# Reading a minibinder interface on lumazine synthase

The binder covered a mostly helical surface of 6,7-dimethyl-8-ribityllumazine synthase from Actinomycetes, where phenylalanines, a proline and an alanine lay among charged and polar side chains.

Target sequence: MTVTHARRVVVVASTWHDEAAGGLIRGAEGALGRAGVDYSLVRVSSTFHLPVVVKTAARSGADAVVALGVIVRGNSPRFEFFSEAVTSGLMAVAVETGTPVGFGVLIVDDEAQAHDRAGFADSRESKGWESAESALDALRACDELRAASGGSDVV

Starting minibinder, 66 residues: SDEEEIRDIKSLLLAVLAQKLSELADVIAEGGADMPAQIAAILQKMVFLTRIYVKYRRKKEEEAQQ

Binder helices 1 and 2 both met target Phe81, while salt bridges reached target Arg78 and Glu84. Every structure and binding effect described here was computed, not measured.

## 1. Q19M

Q19M, on binder helix 1, was predicted to be neutral. Gln19 had rested against target Ser88 and hydrogen-bonded to its backbone. Methionine cannot donate such a bond, but the model was too uncertain to show whether anything compensated. The starting design stayed.

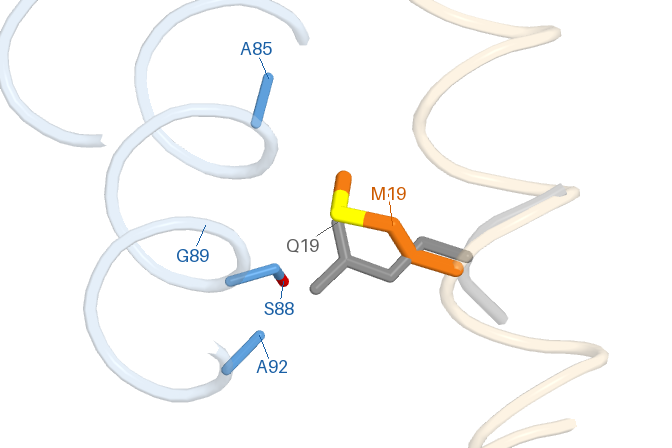
Q19M near target Ala85, Ser88 and Gly89, with the old side chain gray, the new one orange and target residues blue. In every panel, a dashed line is a polar contact in that particular model; the description keeps to bonds found in a majority of the models.

## 2. E23L

The prediction for E23L was also neutral, and it was not kept. Binder Glu23 had only grazed target Ser88, so there was probably little to lose. The leucine could not be placed reliably.

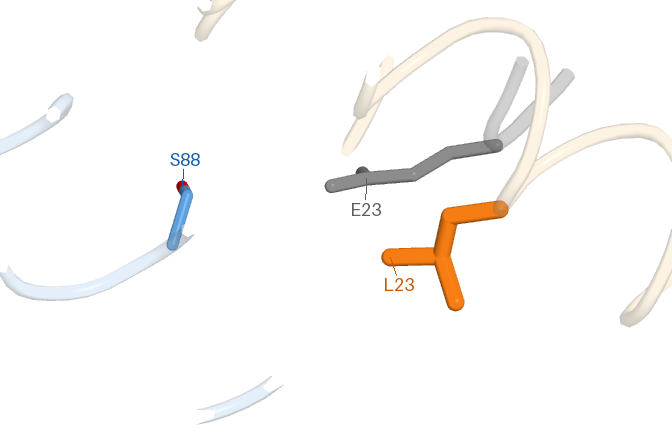
E23L beside target Ser88.

## 3. I9W

I9W was predicted to be deleterious. Ile9, on binder helix 1, had nestled against target Pro77, Arg78 and Phe81. No dependable complex emerged, but tryptophan may have fitted that space less well than the compact isoleucine.

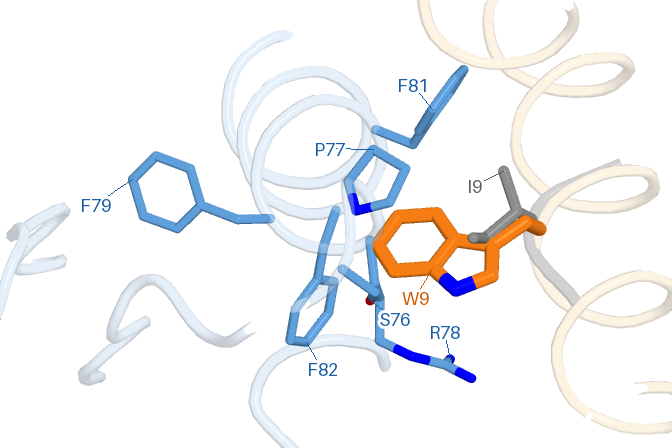
I9W overlaid on the earlier pose, near target Pro77, Arg78 and Phe81.

## 4. E5W+K45L

Together, E5W+K45L were predicted to be deleterious. Binder Glu5 had hydrogen-bonded to Ser76 in a target loop, and Lys45, on binder helix 2, had formed a salt bridge with target Glu84. Replacing either with a hydrophobic residue could have been costly, though the new arrangement was uncertain.

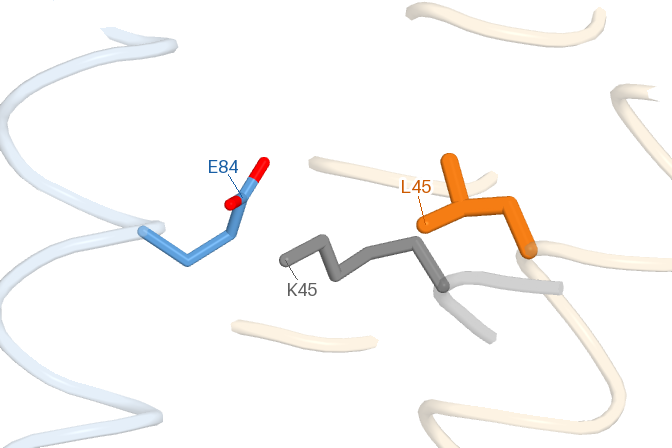
K45L superimposed on the earlier pose beside target Glu84.

## 5. F48L

F48L, on binder helix 2, was predicted to be neutral. The phenylalanine had just brushed target Glu80, and leucine made no lasting contact, suggesting a peripheral position. Binder Glu5 gained packing against target Ser76 and Arg78, but the start remained the best design so far.

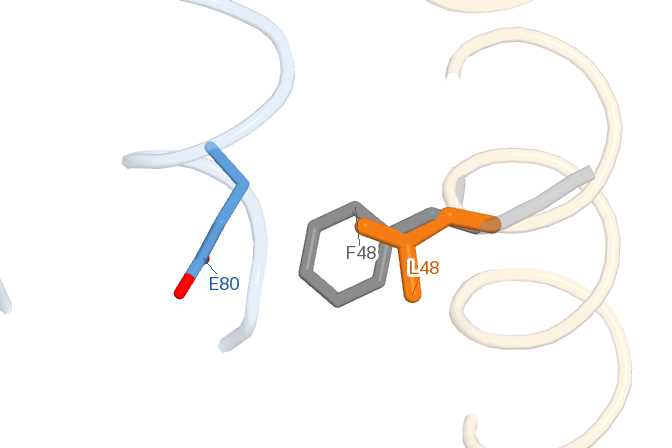
Binder edit F48L next to target Glu80.

## 6. D8Q+K20N

A deleterious effect was predicted for D8Q+K20N. Binder Asp8 had paired with target Arg78, while binder Lys20 had paired with target Glu84 and hydrogen-bonded to Ser88. Uncharged amides cannot keep those salt bridges, a plausible cause, although there was no reliable structure to check.

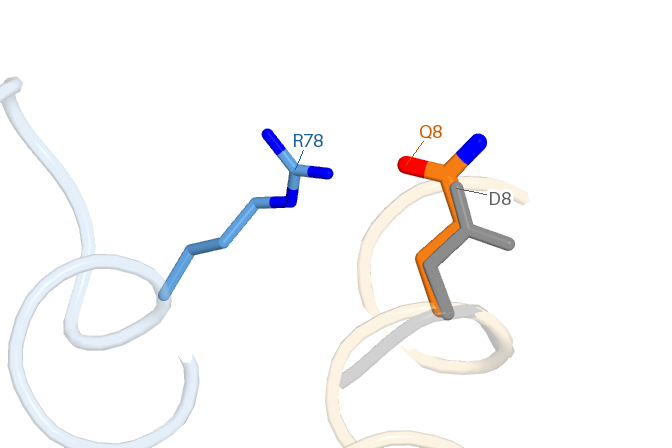
D8Q beside target Arg78.

## 7. D8E+L49Y

D8E+L49Y was predicted to be neutral and was set aside. Binder Glu8 kept the salt bridge to target Arg78 and added packing. On binder helix 2, Tyr49 retained leucine's contacts with target Glu80, Phe81 and Glu84 and added a hydrogen bond to Glu84. Binder Lys45 stopped lying against that glutamate, perhaps offsetting the gains.

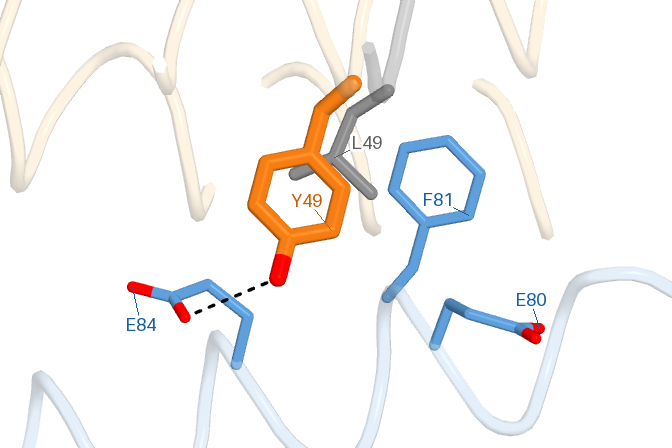
L49Y among target Glu80, Phe81 and Glu84.

## 8. L13K+L49A

The pair L13K+L49A was predicted to be deleterious. Both binder leucines had touched target Phe81, one from each helix. The docking was unresolved, but a charge beside that ring, a gap left by alanine, or both could explain the result.

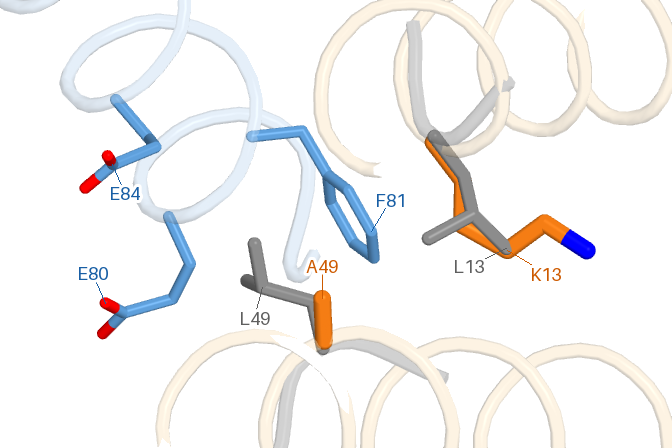
L13K+L49A laid onto the earlier pose, with target Glu80, Phe81 and Glu84.

## 9. L13F+L49Y

L13F+L49Y was predicted to be beneficial and became the best design so far. Binder Phe13 and Tyr49 both met target Phe81, as the leucines had, and Tyr49 again hydrogen-bonded to target Glu84. Binder Val16 gained contact with Phe81, and binder Gln19 now touched target Ala85 and bonded to its backbone. The binder lost Glu5's hydrogen bond and Lys45's packing.

Aromatic neighbours may suit the target's ring. Comparison with design 7 points toward Phe13, but that design also carried D8E, so neither edit was isolated.

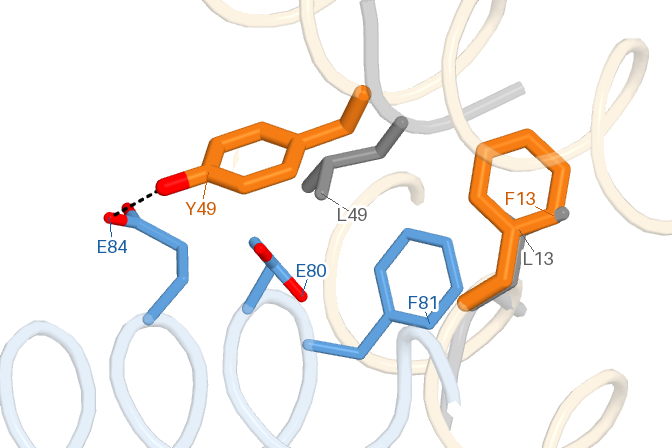
L13F+L49Y around target Glu80, Phe81 and Glu84.

## 10. I9Y+F13W

Against this new baseline, I9Y+F13W was predicted to be strongly deleterious. Binder Ile9 and Phe13 had both adjoined target Phe81. Enlarging them together may have crowded it, although no trustworthy model showed how.

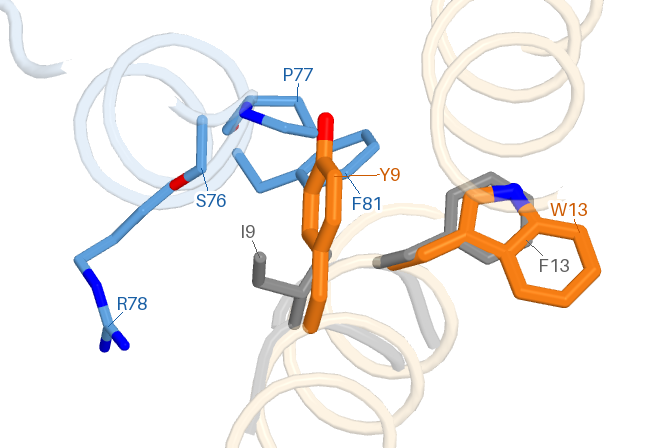
I9Y+F13W overlaid on the earlier pose, near target Pro77, Arg78 and Phe81.

## 11. A15L

A beneficial effect was predicted for A15L, which was carried forward. Ala15, on binder helix 1, had made no consistent contact, whereas leucine reached target Phe48 and Ala85. The longer side chain probably helped by burying nonpolar surface beyond the reach of a methyl group.

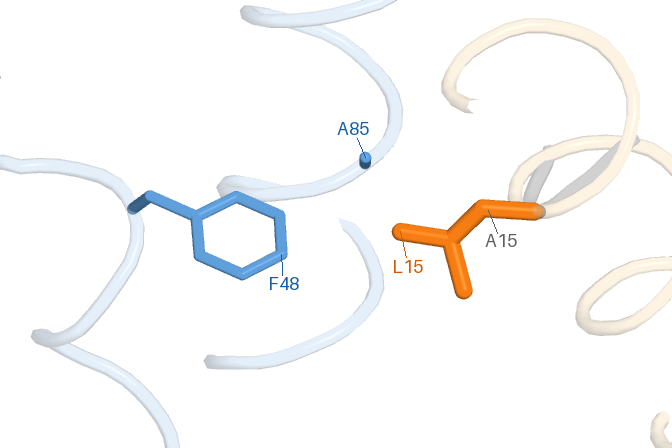
A15L with target Phe48 and Ala85.

## 12. S22K

S22K was predicted to be beneficial and joined the best design so far. Ser22, further along binder helix 1, had lacked a steady partner. Lysine formed a salt bridge with target Glu96, apparently supplying both the length and the positive charge to extend the interface.

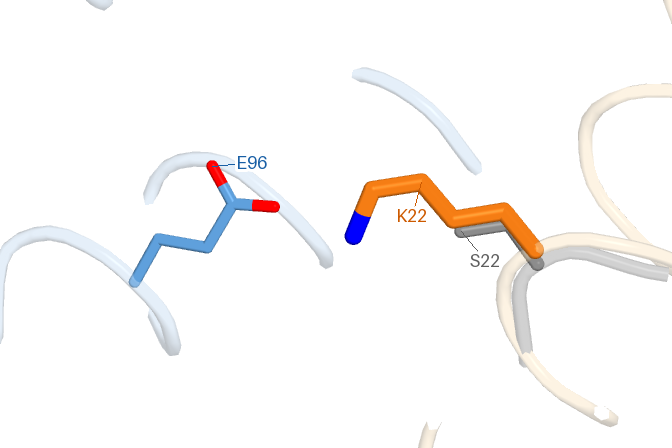
S22K beside target Glu96.

## 13. I9D+Y49I

For I9D+Y49I, the prediction was strongly deleterious, with no clear binding geometry. Aspartate put a charge where binder Ile9 had met target Pro77, Arg78 and Phe81, and burying a carboxylate is usually expensive. Binder Ile49 also lacked the hydroxyl for bonding to target Glu84. Either could have contributed.

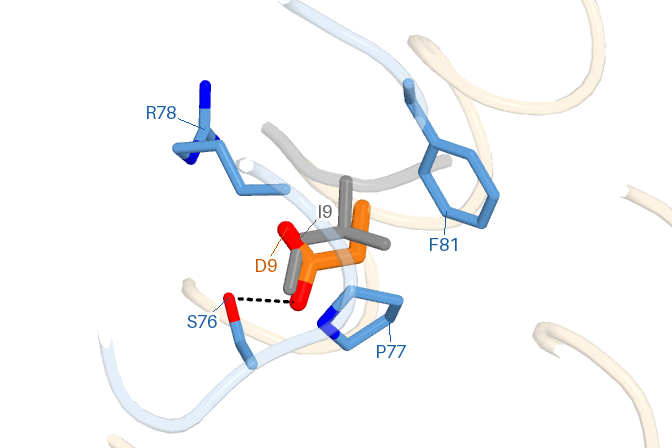
I9D near target Pro77, Arg78 and Phe81.

## 14. Q19F+Y49V

Q19F+Y49V was predicted to be strongly deleterious. Binder Phe19 lay against target Ser88 and Gly89, giving up glutamine's bond to the Ala85 backbone. Binder Val49 touched only target Phe81, losing Glu80 and Glu84. Binder Leu15 also left target Phe48, and binder Lys20 lost its bond to Ser88, suggesting a disturbance beyond the edited sites.

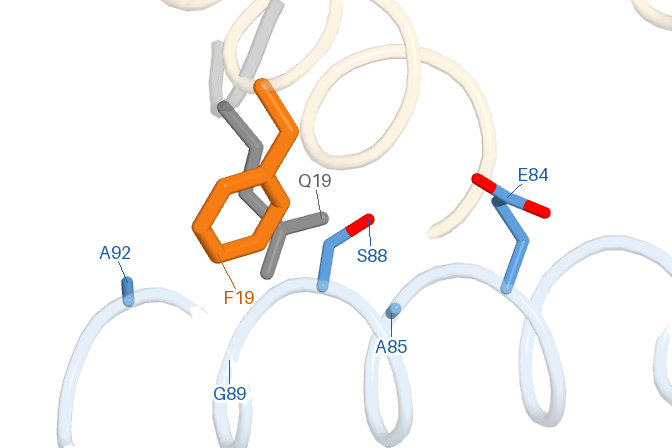
Q19F near target Ala85, Ser88 and Gly89.

## 15. I9R+K20A

A strongly deleterious effect was predicted for I9R+K20A. The complex could not be modelled with confidence, but binder Arg9 would bring a like charge toward target Arg78. Alanine, meanwhile, could replace neither of binder Lys20's polar links to target Glu84 and Ser88.

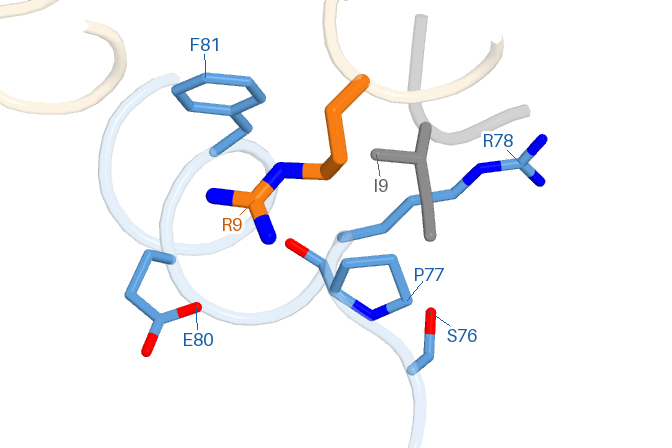
I9R near target Pro77, Arg78 and Phe81.

## 16. V16L

V16L was predicted to be strongly deleterious. On binder helix 1, leucine touched target Phe81, Glu84 and Ala85, just as valine had. Binder Leu12 gained contact with Phe81, while binder Leu15 lost Ala85. These small shifts do not explain so large an effect, though the space may be too tight for an extra carbon.

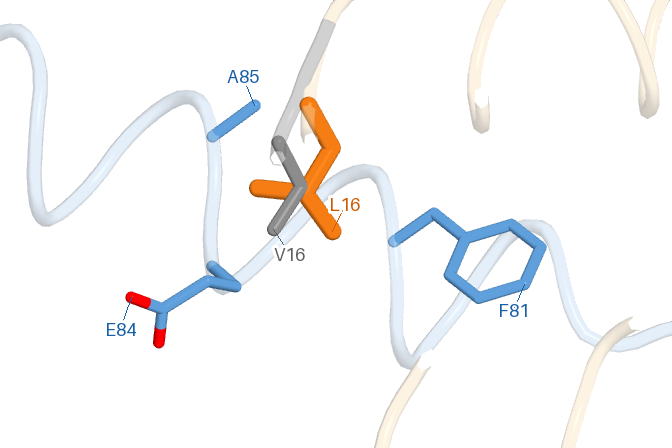
V16L against target Phe81, Glu84 and Ala85.

## 17. Y53M+Y56I

On binder helix 2, Y53M+Y56I was predicted to be strongly deleterious. Binder Tyr53 had covered target Phe81, and binder Tyr56 had covered target Pro77. Flat rings pack well against both, so their loss may have mattered, but the replacements' positions remained uncertain.

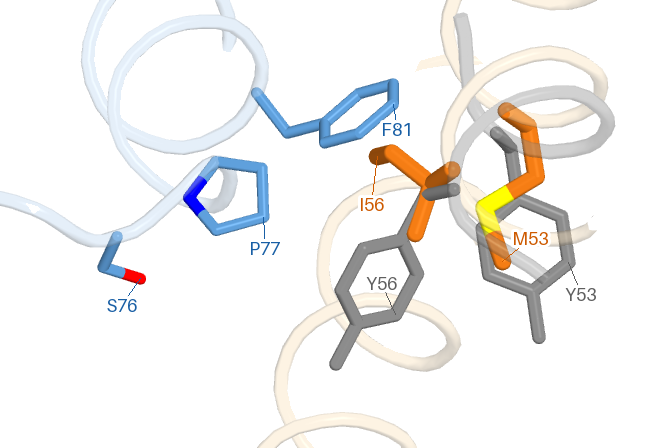
Y53M+Y56I with target Ser76, Pro77 and Phe81.

## 18. V16Y

The prediction for V16Y was strongly deleterious. No credible pose showed what became of binder Val16's contacts with target Phe81, Glu84 and Ala85. Taken with V16L, the result suggested little room for anything larger than valine.

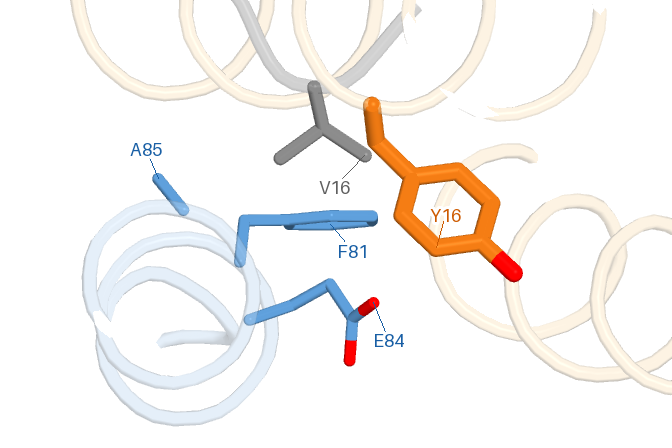
V16Y near target Phe81, Glu84 and Ala85.

## 19. L12W

L12W was predicted to be strongly deleterious. On binder helix 1, tryptophan kept leucine's contacts with target Phe48, Arg78 and Phe82 and added Phe81. However, binder Leu15 lost target Phe48, and binder Tyr53 lost Phe81. The bulky ring seemingly gained its place at its neighbours' expense.

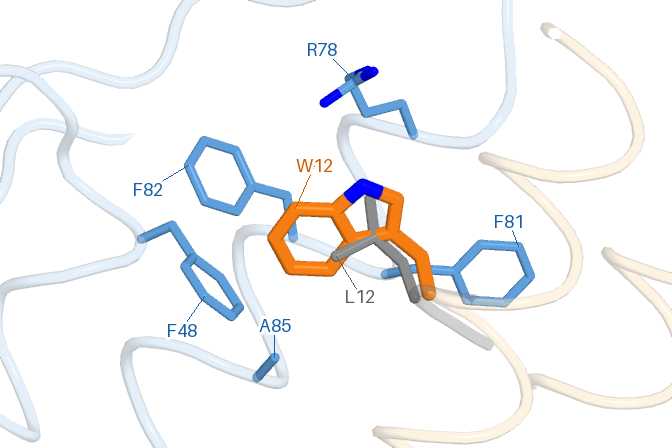
L12W among target Phe48, Arg78, Phe81 and Phe82.

## The best design overall

Design 12, carrying L13F+A15L+S22K+L49Y, was the best overall. It was predicted to be far better than the start, and its interface was modelled with confidence.

Final sequence: SDEEEIRDIKSLFLLVLAQKLKELADVIAEGGADMPAQIAAILQKMVFYTRIYVKYRRKKEEEAQQ

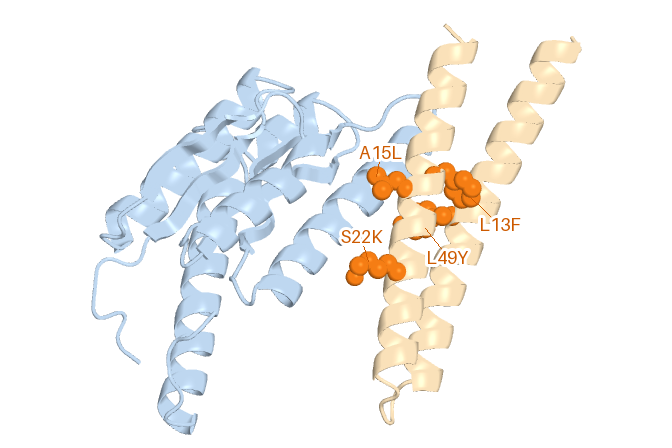
The whole final complex, with the target pale blue, the binder pale orange and side chains that differ from the start as orange spheres.

## What this target wants from a binder

The predictions favored a closely fitted hydrophobic core around target Phe81, built from binder Ile9, Phe13, Val16, Tyr49, Ile52 and Tyr53. Binder Leu12 and Leu15 extended it over target Phe48, and binder Tyr56 covered target Pro77. Support for the aromatic residues came only from paired edits.

Around that core, the favored design matched the target's polar groups: binder Lys20 and the Tyr49 hydroxyl met target Glu84, and binder Lys22 met target Glu96. Binder Gln19 bonded to the target backbone, though methionine was tolerated there in the starting design.

The predictions favored lengthening short side chains with an unused partner within reach, as at binder positions 15 and 22. They argued against extra bulk at positions 9, 12 and 16. Less directly, paired edits argued against charges at 9 or 13, small aliphatic residues at 49, and removing the positive charge at 20.